# Minibinder designs against a Chloroflexota response regulatory domain

The target is a response regulatory domain-containing protein from Chloroflexota.

Target sequence: MTEKPIALIIEDDSDQAEIFTQALRQAGYETHTSYDGKDGLKCIRELRPHIVILDLHLPFLQGDEILKIVRQDPEIKDTKIILATANPQWAEPLREESDLVLIKPVAFGQLQILATRLLSDKSLR

Starting binder sequence: RRYRLIAFSSNGKELLDKFLSYYGIDISDFEFDEETRIFTYEDDDIKIVYDKDDNWLWIYFRL

All structures and effects described here come from computational models, and none has been checked by experiment.

## The first helix and first strand

The first design mutates the binder at K18W and ranks about level with the starting sequence, which remains the incumbent. Binder K18 lies in the first helix, close to the like charge of target K80. Tryptophan removes that charge, but the mutant has no reliably modelled pose to show what the indole does instead.

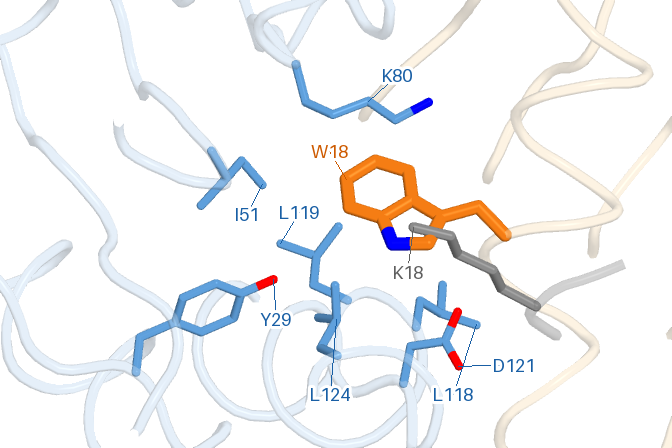
Binder mutation K18W near target K80, L118 and D121, with the old side chain gray, the new one orange and target residues blue. Dashes in these pictures mark polar contacts in a single prediction; the discussion ignores those that don't recur across predictions.

L5R/D45S ranks worse. In the incumbent, first-strand L5 packs against target I103, and loop residue D45 grazes target R117. Putting a charge against isoleucine and removing an acid near arginine could each be costly, but the mutant's placement is uncertain and the two effects cannot be separated.

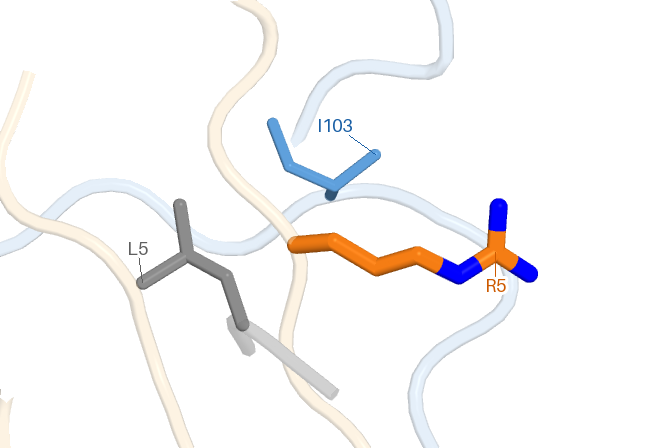
Binder mutation L5R beside target I103.

E14F/I46S is predicted to be neutral and is not kept. It removes a first-helix acid near target D99 and shortens a fourth-strand residue that only brushes target R117. No dependable pose emerges, so both mutations may be unimportant or they may offset each other.

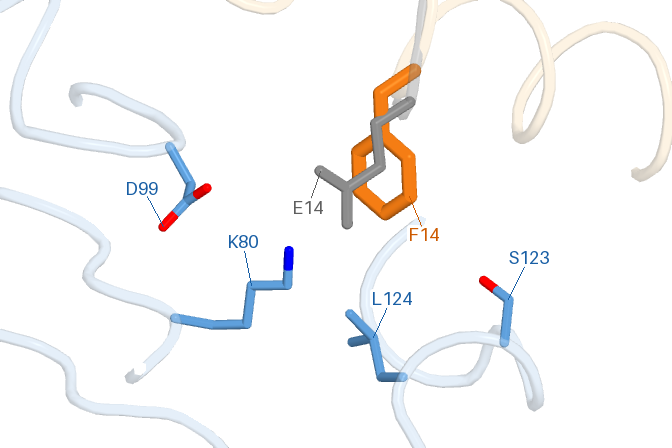
Binder mutation E14F with target K80 and D99.

S9E comes out behind in the prediction. Binder S9, in the first strand, hydrogen-bonds to the backbone of target D99 and packs against L100. The mutant cannot be placed with confidence, but a longer, negatively charged side chain plausibly suits neither that close bond nor the neighboring aspartate.

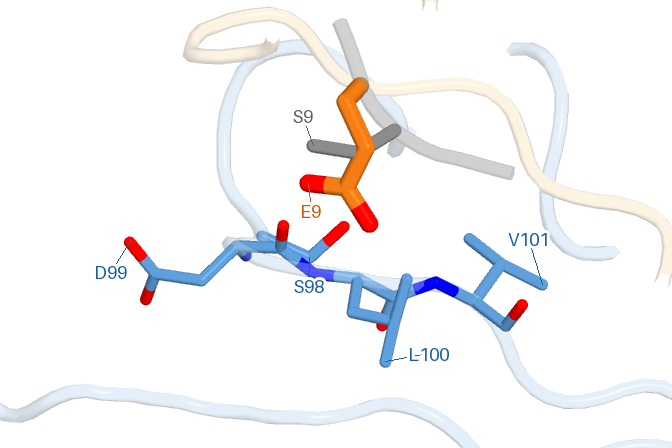
Binder mutation S9E, overlaid on the earlier pose, beside target D99 and L100.

## Around the target's C-terminal helix

I46M is predicted to bind more tightly and becomes the incumbent. Where isoleucine hardly reaches target R117, the longer, flexible methionine packs against it, probably exploiting the nonpolar portion of the arginine side chain. Binder F8 also gains packing on target R95, and binder D45 on target I113.

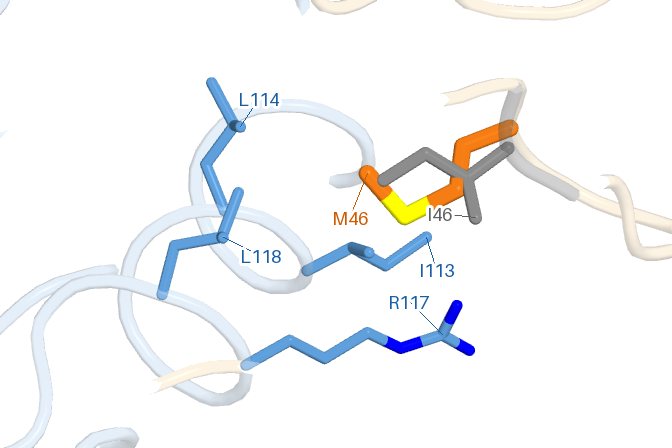
Binder mutation I46M with target I113, L114, R117 and L118.

On this background, K18L is predicted to diminish binding. The binder's lysine now packs against target L118, and the leucine mutant yields no trustworthy pose. Simple loss of charge is an incomplete explanation, since tryptophan was tolerated here in the starting sequence.

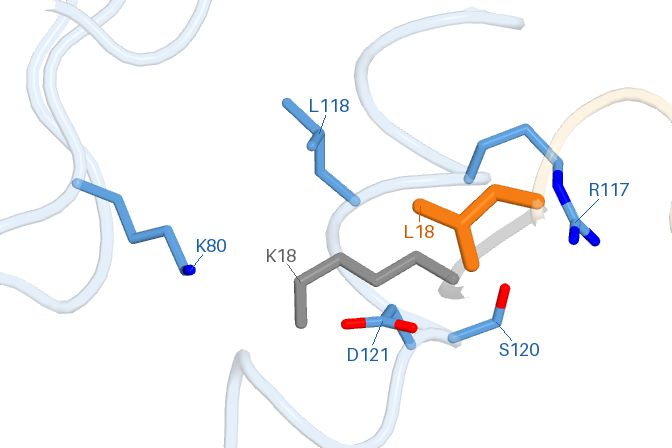
Binder mutation K18L near target K80, L118 and D121.

I6Y ranks far worse. Binder I6 pairs with target I103 through a backbone hydrogen bond, and in the starting model its side chain packs on target L114. The mutant's pose is unresolved, but a bulky, polar-tipped ring may fit poorly in this nonpolar space and disturb the strand pairing.

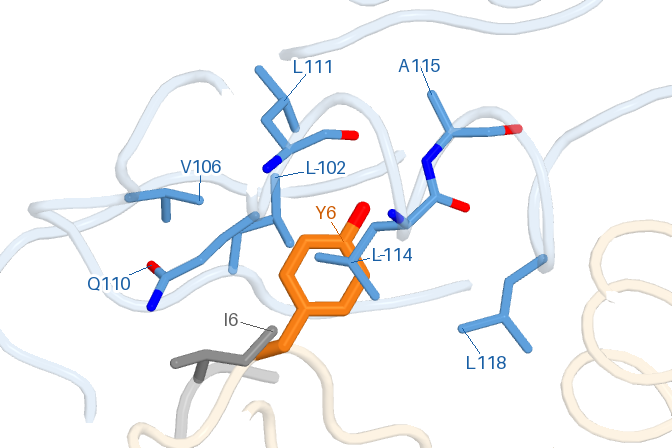
Binder mutation I6Y, overlaid on the earlier pose, among target L102, V106 and L114.

E14Q leaves the ranking essentially unchanged, and the incumbent stands. Binder E14 forms a salt bridge with target K80 while lying near the like charge of target D99, whereas glutamine makes no persistent contact. Attraction and repulsion may roughly cancel, consistent with the neutral result for the design containing E14F.

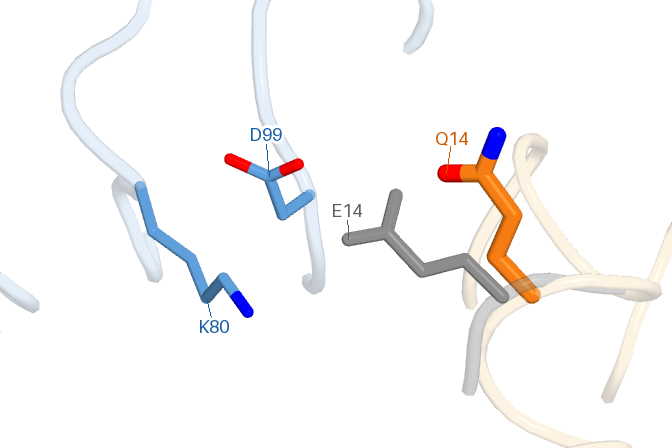
Binder mutation E14Q with target K80 and D99.

Y22N comes out ahead in the prediction and is carried forward. The first-helix tyrosine packs against target T116, R117 and K122. Asparagine gives up T116 but keeps the other contacts, hydrogen-bonds to the backbone of R117 and bonds through its own backbone to K122. A small amide likely suits the end of this target helix, where backbone groups are free to take partners.

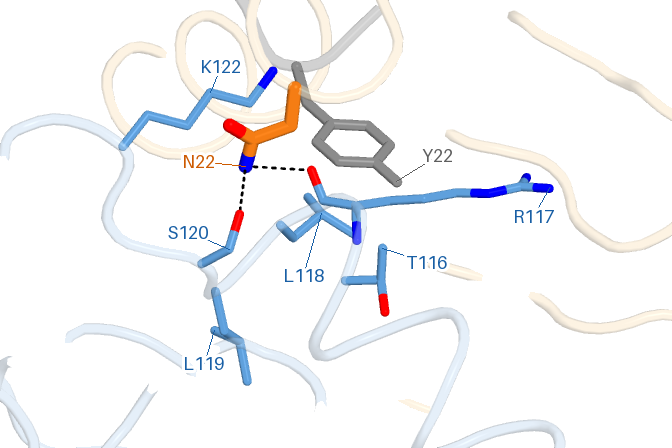
Binder mutation Y22N with target T116, R117 and K122.

N22L/Y23F is predicted to be strongly deleterious. Binder L22 packs on target R117 and S120 but makes none of the asparagine's hydrogen bonds. Binder F23 packs on target T116 and R117 but lacks the hydroxyl with which tyrosine bonds to R117. Packing appears to be a poor substitute for these polar contacts, although neither mutation can be blamed alone.

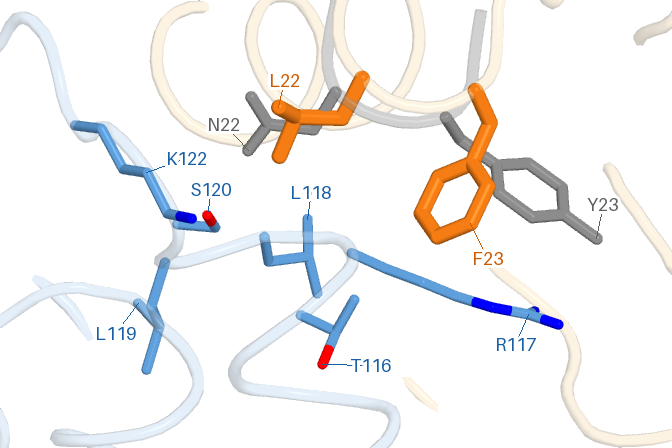
Binder mutations N22L/Y23F beside target T116, R117, S120 and K122.

R4F/F19W also falls far behind. In the first strand, R4 hydrogen-bonds to the backbone of target P105, while phenylalanine merely packs on target Q110. In the first helix, F19 packs on target R117 and L118, while tryptophan leaves R117 and touches I51, K80, I82, L118 and L119. Binder L20 gains target L118, but binder F8 loses R95, and the bonds from binder S21 to K122 and N22 to R117 disappear. The larger ring may displace the helix, though the lost arginine bond could matter as well.

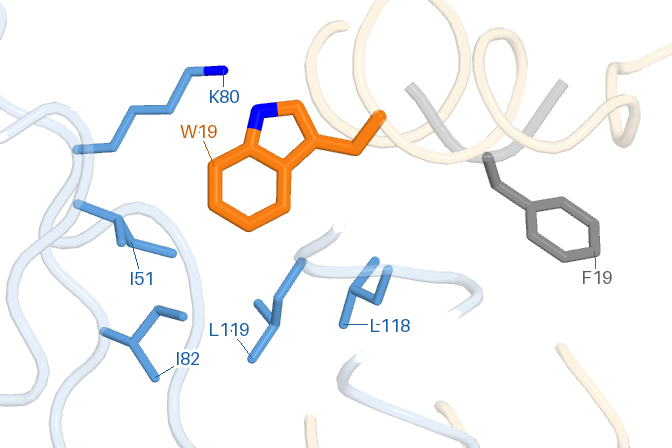
Binder mutation F19W, with the old binder overlaid on the new pose, among target I51, K80, I82, L118 and L119.

K18L, now alongside M46 and N22, again ranks worse. The lysine lightly touches target R117, L118 and S120, and leucine retains only the first two. Binder N11 gains a hydrogen bond to target D99, but binder F8 loses its packing on R95 and S21 its backbone bond to K122. The slight local change explains little, so the cost may be indirect.

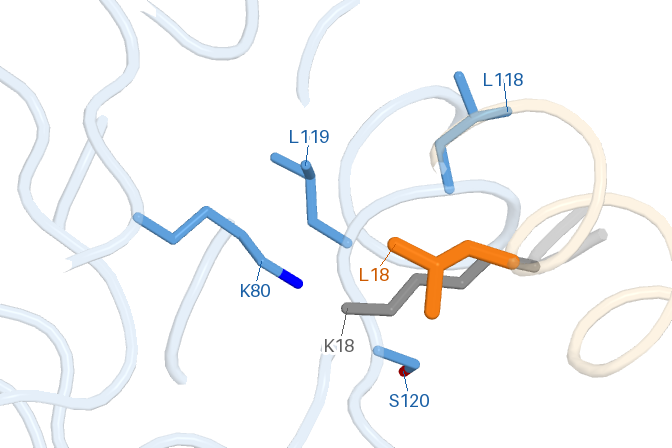
Binder mutation K18L with target K80, L118, L119 and S120.

## The fifth strand and the strand-pairing edge

W56F/F61M is predicted to boost binding and becomes the incumbent. Both positions lie in the binder's fifth strand. F56 packs on target R95 as tryptophan did, while M61 keeps the phenylalanine's contacts with target Q110 and I113 and adds L114. Methionine may conform better to the helix surface, but the gain belongs to the pair. It comes despite the loss of binder F8's packing on R95, suggesting that this contact is dispensable.

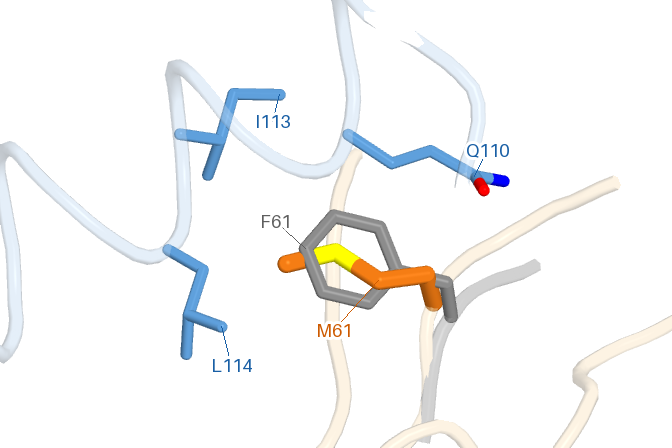
Binder mutation F61M against target Q110, I113 and L114.

With S9A, the binder is predicted to bind more weakly. Alanine still packs on target L100 but cannot make the side-chain hydrogen bond to the D99 backbone, and new packing of binder S10 on target R95 does not compensate. Together with S9E, this points to a need for a small hydrogen-bond donor.

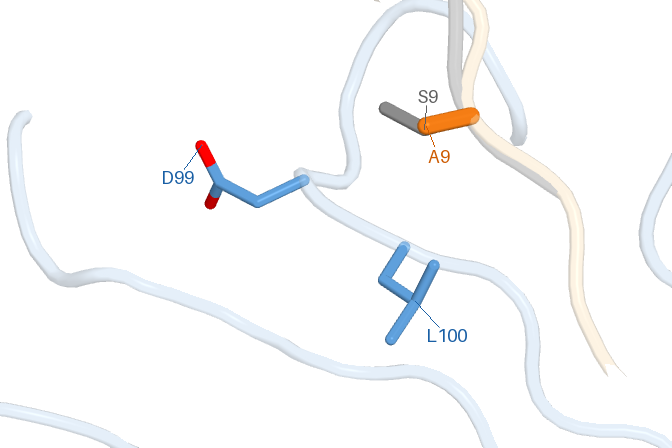
Binder mutation S9A beside target D99 and L100.

## The helix end and the loop beside target D99

N22P/I59K comes out far behind, with no credible pose. In the incumbent, binder N22 bonds to the backbones of target R117 and S120, and fifth-strand I59 packs on target L114 and L118. Proline lacks the side-chain amide and can distort a helix, while lysine brings a charge to a nonpolar patch. Either could account for the decline.

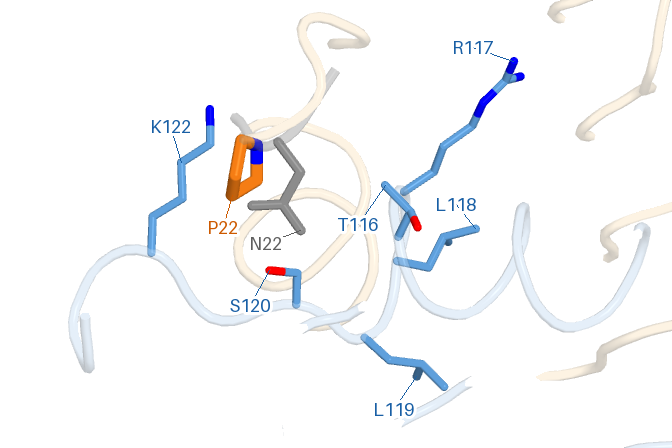
Binder mutation N22P, overlaid on the earlier pose, near target R117, S120 and K122.

N11K/S21E ranks better and is adopted. Binder N11, in the loop after the first strand, makes only glancing contact with target D99. Lysine packs against that aspartate and forms a salt bridge with it, despite the nearby positive charge of target R71. Binder E21, like the serine it replaces, scarcely touches target K122, and binder E14 loses its salt bridge to K80. The new ion pair is the likeliest source of the gain, though K11 is not tested alone.

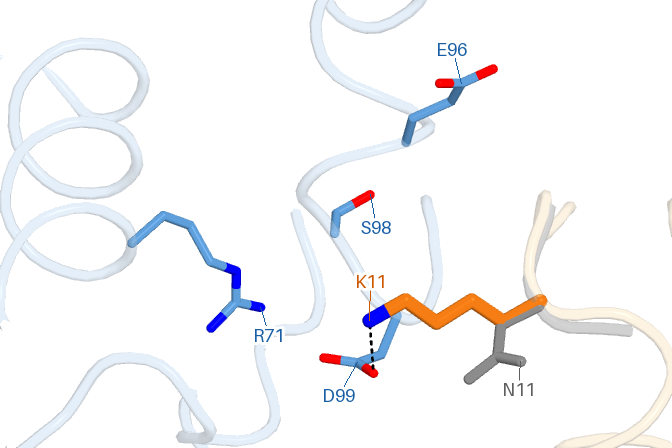
Binder mutation N11K with target R71 and D99.

I6K is predicted to weaken binding greatly. The backbone bond to target I103 survives and lysine adds a bond to the P105 backbone, but the pose shifts. Binder R4 loses its bonds to target P105 and Q110, and binder A7 its packing on L102. As with I6Y, the site appears to need a compact nonpolar side chain to seat the strand.

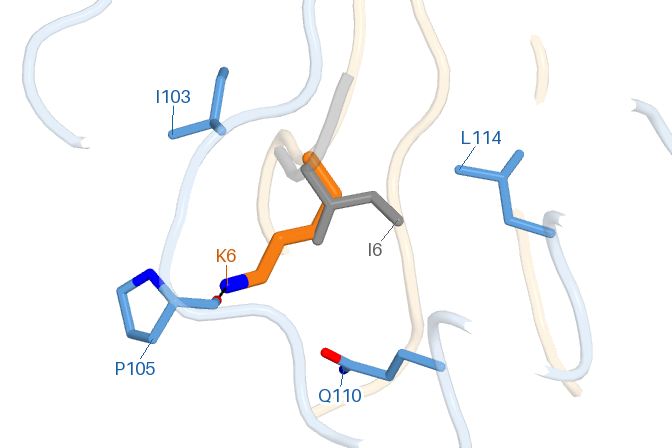
Binder mutation I6K with target I103, P105, Q110 and L114.

K11L/N22V ranks far worse. Binder L11 still packs on target D99 but cannot form the salt bridge. Binder V22 only skims target R117, losing the hydrogen bonds to R117, S120 and K122. Both mutations remove polar interactions, and their shares of the loss are unknown.

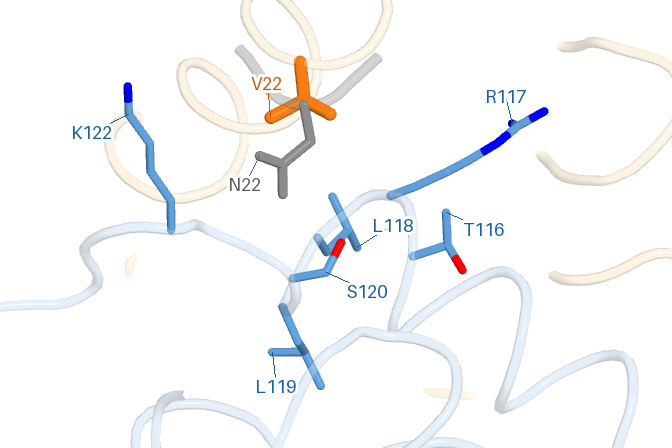
Binder mutation N22V near target R117, S120 and K122.

## What the predictions favor

The best design carries N11K/S21E/Y22N/I46M/W56F/F61M. It ranks far better than the starting binder, and its interface is modelled with confidence.

Final binder sequence: RRYRLIAFSSKGKELLDKFLENYGIDISDFEFDEETRIFTYEDDDMKIVYDKDDNFLWIYMRL

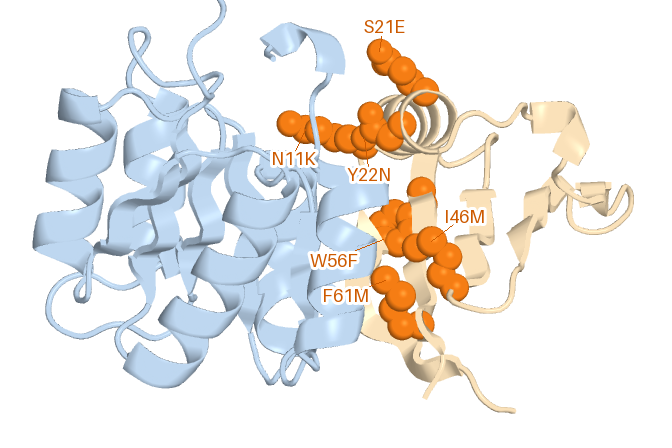
The final complex, with the target pale blue, the binder pale orange and side chains that differ from the start as orange spheres.

The predictions favor a binder strand that pairs through I6 and F8 with target I103 and V101, supported by nonpolar packing from L5, A7 and F8. Binder position 6 prefers isoleucine to a bulky or charged residue, and position 9 prefers serine, which bonds to the target D99 backbone. Lysine at binder position 11 appears to complement D99.

Against the target's C-terminal helix, the favored design places nonpolar binder residues F19, M46, I59 and M61 over I113, L114, L118 and the stem of R117. Target R117 also takes a hydrogen bond from binder Y23 and salt bridges from D43 and D45. At the helix end, binder position 22 favors asparagine, which bonds to exposed target backbone.

Binder position 14 appears tolerant, whereas leucine at position 18 is disfavored. Above all, the models argue against crowding or charging the nonpolar contacts and against trading well-placed hydrogen bonds for extra hydrophobic surface.